Student: The target is a PaaI family thioesterase from an unclassified Vibrio: MKVVKPNSHSSCIACGESNLSSHSFGLQFLTDSESSVIAKVTLDERYQGYSQVLHGGVISTLLDAAMTHCLFSKSIEAMTAELNVRFIKSVPINQELEIGAQLSGERRGIYQLTSYISLRGDILARGKAKFLIGKCKLM

The starting minibinder is: GRDFEFRFTRTRDDPGGKATARLRFSLDENGRLTVDFTPDKNAKNRELLSDALFAARYALSKFKKFLR

Tutor: All structures and binding effects here are computed predictions, not experimental findings.

Student: Binder F8 rests against target S60, L83 and V85, while binder K62 salt-bridges target D64 and hydrogen-bonds to T68 and T80. Do F8→H and K62→E push predicted affinity up or down?

Tutor: Far down, with no reliable bound structure. Glutamate probably repels target D64, and histidine may be too polar for its site. We keep the starting design.

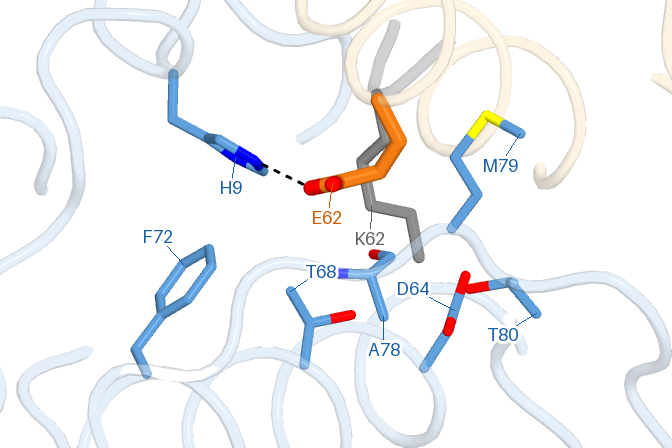
K62→E near target D64, T68 and T80, with the old side chain gray, the new one orange and target residues blue. Each close-up shows one of several predicted models, with close polar atoms joined by dashes; some don't hold up in repeat predictions, and the text doesn't count them.

Student: Binder F37 has no lasting target contact, and F66 meets target M79 and G134. Assess whether F37→I with F66→M damages binding.

Tutor: It doesn't; predicted binding improves, making this the working design. I37 stays off the target, while M66 also reaches target E77 and A78, perhaps through its flexibility.

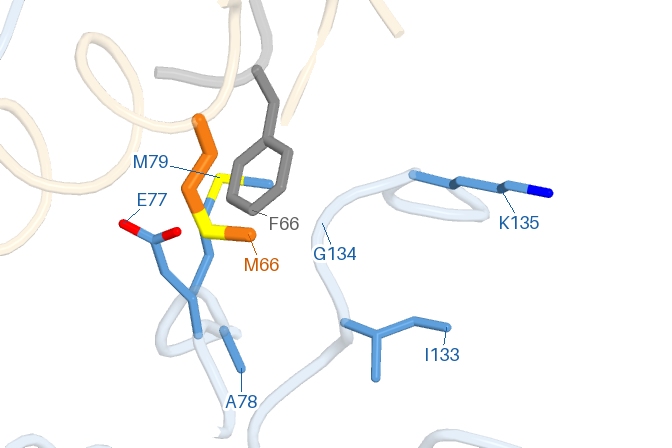
F66→M beside target E77, A78, M79 and G134.

Student: Binder F8 lies against target S60 and L83; R57 and K65 now lack steady contacts. Is binding worse or better with F8→W, R57→A and K65→L?

Tutor: Predicted much worse, with no dependable placement. Tryptophan may be too bulky, though the other edits could contribute.

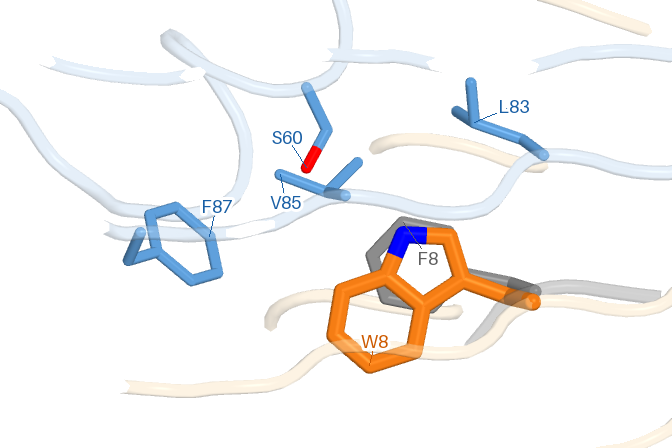
F8→W among target S60, L83, V85 and F87.

Student: Binder R10 leans on target F87, and A52 has no steady partner. Is the R10→A, A52→L mutant predicted to bind better?

Tutor: Yes, far better, and it becomes the working design. A10 only grazes target V85 and F87, and L52 stays clear, but binder L48 now meets F87 and binder A55 meets target S60. Removing arginine may let the helix settle closer, or leucine may stabilize it.

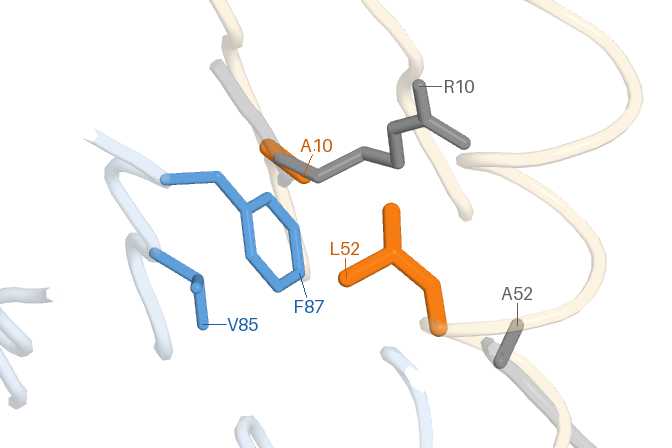
R10→A and A52→L, with target V85 and F87.

Student: Binder D13 salt-bridges target R86; S26 has no regular contact. If we make D13→E and S26→V, do we lose affinity?

Tutor: Yes, predicted affinity falls sharply. E13 keeps the bridge and V26 stays away, while binder F8 loses target T80 and M66 loses target M79. The cause is unclear.

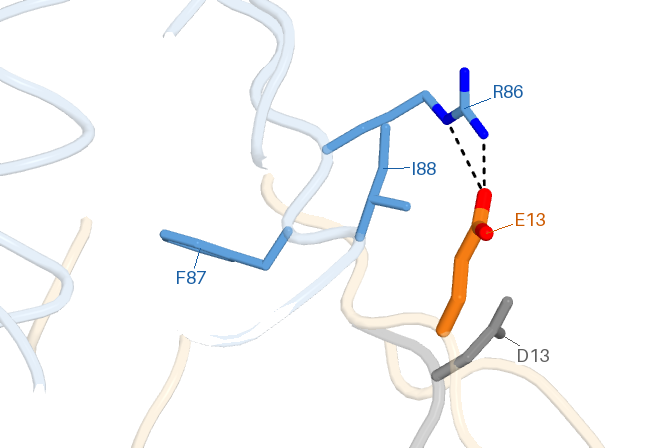
D13→E near target R86, F87 and I88.

Student: Binder A55 sits against target S60, and A59 brushes target D64 and T80. Say whether A55→V with A59→V raises binding.

Tutor: It doesn't; predicted binding drops steeply. Both valines only skim the target, and binder R7 loses its salt bridge to target E82. Branched side chains may crowd this helix face.

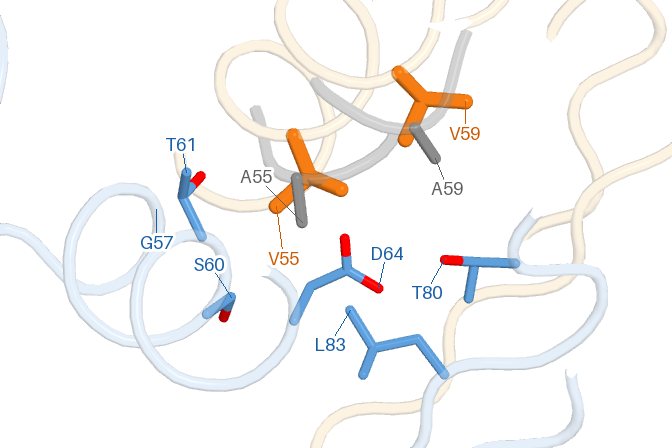
A55→V and A59→V facing target S60, T61, D64 and T80.

Student: Take D13→E, at the bridge to target R86, with A59→V, near target T80. Does affinity go up or down?

Tutor: Far down, in the prediction. The bridge survives and V59 presses on T80, but binder T9 loses its hydrogen bond to target N84. Added bulk may disturb the fit.

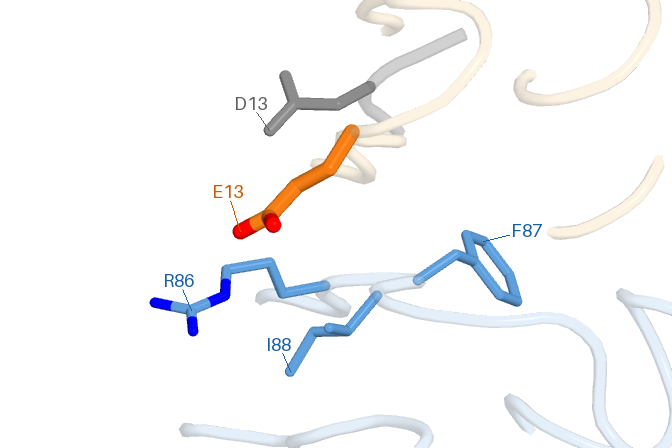
D13→E alongside target R86, F87 and I88.

Student: Binder F4 touches target K135, F63 target M79, and K65 target S8. Do F4→Y, F63→L and K65→R damage binding?

Tutor: They don't; predicted binding improves, and this becomes the working design. Y4 and L63 both contact target M79. R65 hydrogen-bonds to target S11 and the S8 backbone, and lies along H9 and C12. Arginine's reach plausibly suits that loop, but no edit is isolated.

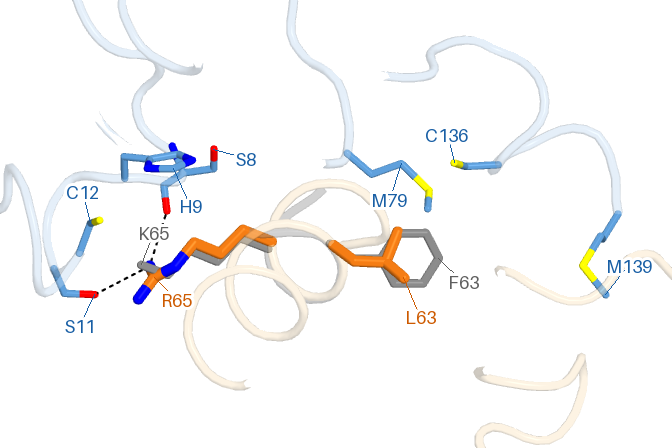
K65→R and F63→L, with target S8, H9, S11, C12 and M79.

Student: Binder R7 salt-bridges target E82, and D51 hydrogen-bonds to the target G57 backbone. Is binding worse or better with R7→H and D51→N?

Tutor: Predicted worse. N51 keeps its contacts and H7 its backbone pairing, but the salt bridge disappears, which may explain the loss.

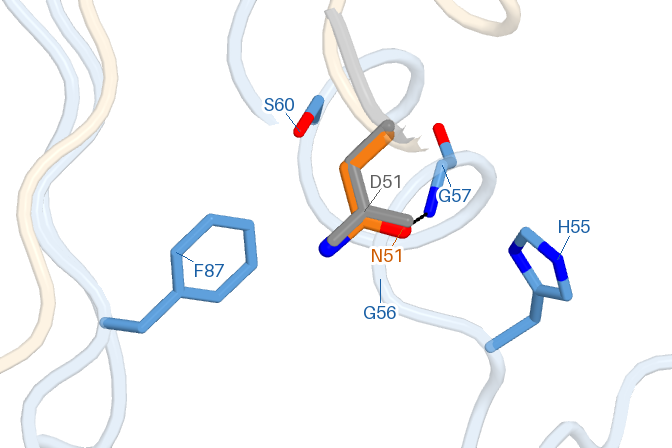
D51→N beside target G56, G57 and F87.

Student: Binder F6 covers target M79 and T80, D13 bridges target R86, and A55 grazes target S60. Is the F6→M, D13→E, A55→V mutant the better binder?

Tutor: No, it is predicted far worse. M6 loses M79, E13 loses the bridge, and V55 hardly engages. Binder K62 also loses its bond to target T80, suggesting a widely disturbed fit.

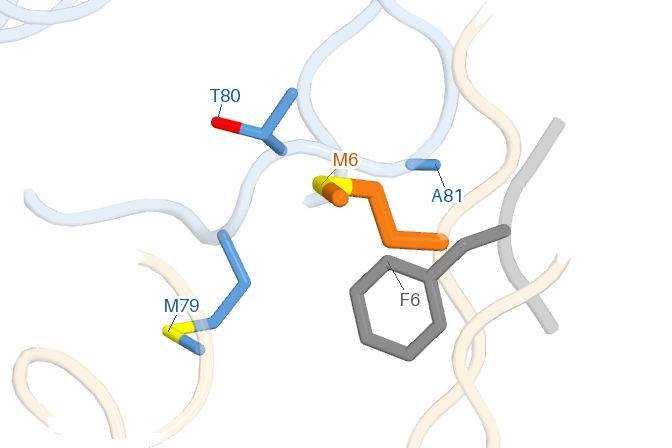
F6→M near target M79, T80 and A81.

Student: If we combine D13→E, at target R86, with A55→V and A59→V, near target S60 and T80, do we lose affinity?

Tutor: Yes, predicted affinity falls heavily. E13 holds the bridge, but the binder shifts, V59 loses contact, and binder L48 leaves target F87. The valines may prop the helix away.

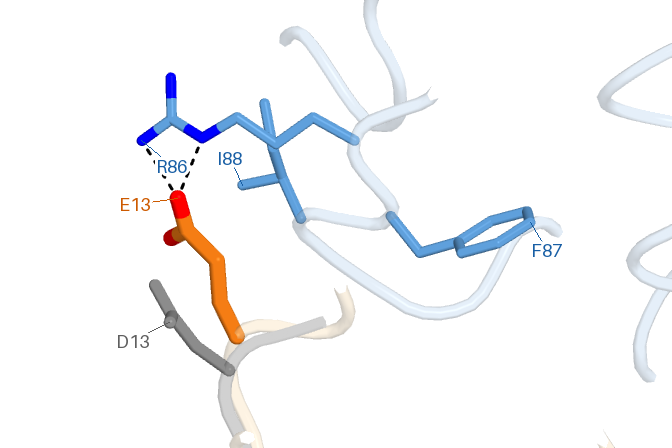
D13→E with target R86, F87 and I88.

Student: Binder F6 contacts target M79 and T80; D14 and A43 have no stable partners. Say whether F6→M, D14→S and A43→S raise binding.

Tutor: They don't; predicted binding is much lower. The binder moves, neither serine engages, and M6 retains only T80. Methionine may be a poor substitute for the flat ring.

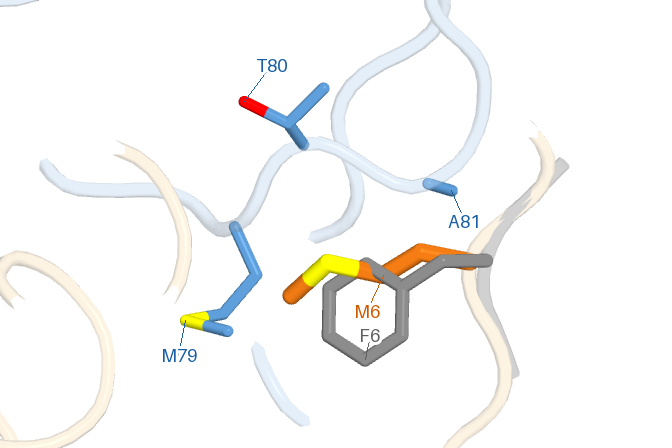
F6→M beside target M79, T80 and A81.

Student: Binder E47 hydrogen-bonds to target Y50, and A55 lightly touches target S60. Which way do E47→Q and A55→V push affinity?

Tutor: Strongly down, as modelled. Q47 keeps the bond, yet the binder shifts and its Y58 loses target A65. Crowding by valine seems likelier than the lost charge.

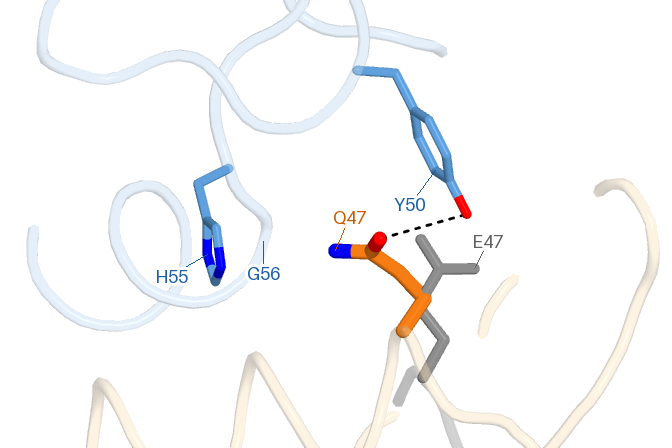
E47→Q near target Y50, H55 and G56.

Student: Assess whether F6→M, at target M79 and T80, with D13→E, at target R86, damages binding.

Tutor: It does; predicted binding suffers badly. E13 keeps the bridge, while M6 trades its partners for target A81. Losing the ring's coverage may again matter.

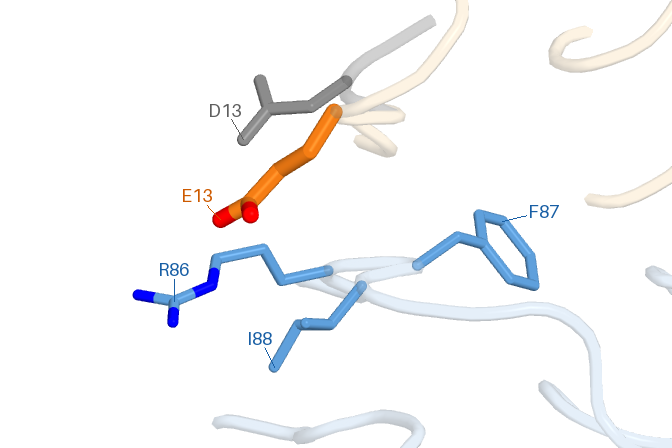
D13→E next to target R86, F87 and I88.

Student: Binder Y4 and L63 touch target M79, while L67 has no consistent contact. Is binding worse or better with Y4→F, L63→N and L67→Y?

Tutor: Predicted far worse. N63 and Y67 bond to the target backbone at T80 and G134 respectively, but F4 disengages and binder R7 loses its pairing with target A81. The new bonds may not repay burying polar groups.

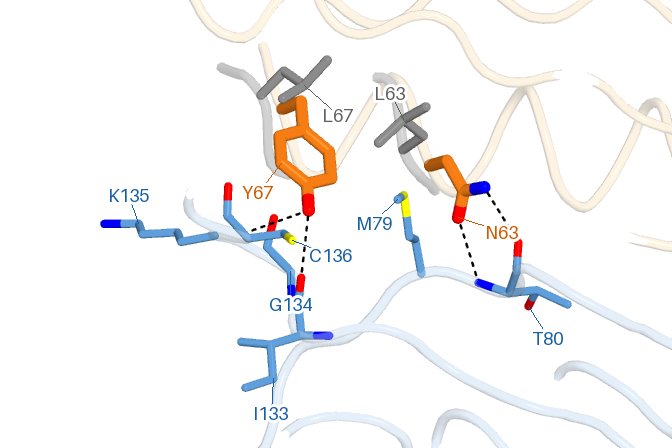
L67→Y and L63→N around target M79, T80 and G134.

Student: Binder E5 skims target M79 and A81, and Y58 nestles among target I13, A14, T61, D64 and A65. Is the E5→Y, Y58→F mutant predicted to bind better?

Tutor: No, far worse. Y5 reaches target L138 and M139, while F58 gains target C12 but loses I13 and A14. The hydroxyl may help seat the ring, though Y5 could be responsible.

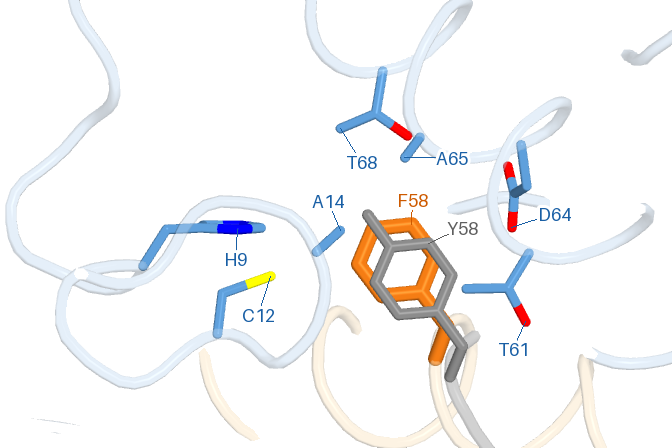
Y58→F among target C12, A14, T61, D64 and A65.

Student: With just D13→E, at target R86, and A55→V, near target S60, do we lose affinity?

Tutor: Yes, predicted affinity falls greatly. The bridge persists, but the binder shifts, its Y58 losing target A65 and its K62 no longer resting on target T68. That again suggests crowding at binder position 55.

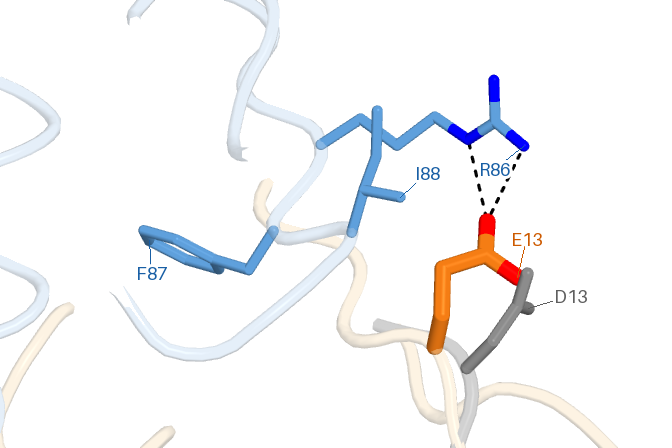
D13→E close to target R86, F87 and I88.

Student: Binder A10 brushes target V85 and F87, F54 lies over target H55, G57 and V58, and L67 lacks a steady partner. Say whether A10→E, F54→I and L67→I raise binding.

Tutor: They don't; predicted binding falls a long way. I67 finds target L138, but I54 loses V58, and E10 meets F87 while binder L48 leaves it. A long residue at 10 may obstruct L48.

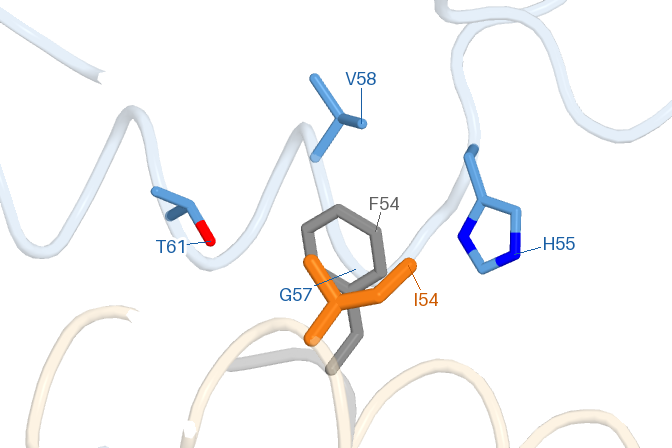
F54→I facing target H55, G57 and V58.

Student: Binder F6 covers target M79 and T80, R7 bridges target E82, and Y58 sits by target T61 and A65. Do F6→D, R7→Y and Y58→F send affinity up or down?

Tutor: Far down, with no trustworthy complex predicted. A charge replacing a hydrophobic ring and the loss of arginine could both hurt.

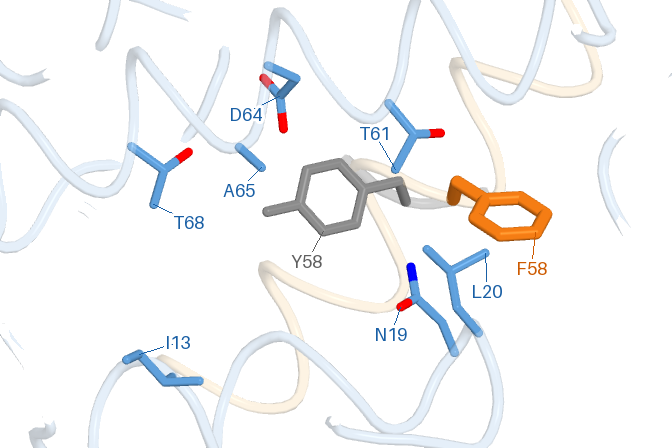
Y58→F near target I13, T61, D64 and A65.

Student: Which design comes out best, and what does this target want?

Tutor: The working design, carrying F4→Y, R10→A, F37→I, A52→L, F63→L, K65→R and F66→M, is predicted to bind far better than the start, with a confidently modelled interface: GRDYEFRFTATRDDPGGKATARLRFSLDENGRLTVDITPDKNAKNRELLSDLLFAARYALSKLKRMLR

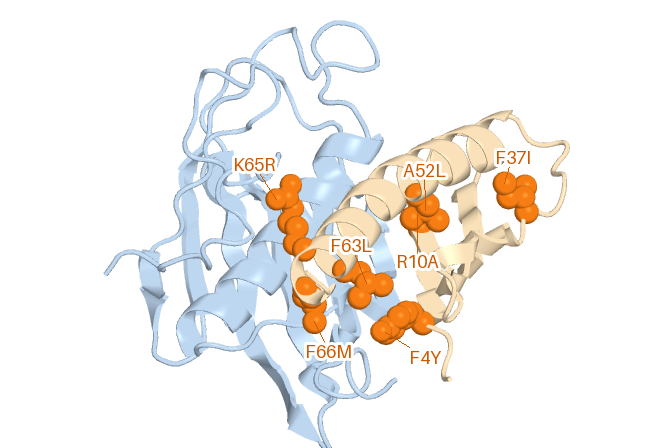
The final complex, with the target pale blue, the binder pale orange and side chains changed from the start as orange spheres.

Tutor: The predictions favor a binder strand whose R7, T9 and T11 pair with the target backbone from A81 to F87. Phenylalanines at binder 6 and 8 cover target M79, T80 and L83, while binder R7 and D13 complement the charges of target E82 and R86.

On the binder's helix, they favor aromatic F54 and Y58 against the target helix, positive K62 facing target D64, and R65 reaching the target loop around S8. Binder Y4, L63 and M66 supply hydrophobic contact around target M79. Small alanines suit binder 10, 55 and 59, with the first apparently leaving room for binder L48 against target F87.

They argue against valine at binder 55 or 59, replacing the rings at 6, 8, 54 or 58, and giving up the positive charges at 7 or 62. Glutamate at 13 also appears only in mutants predicted to bind far worse, although it usually keeps its salt bridge. Since every edit comes with others, these preferences remain inferences.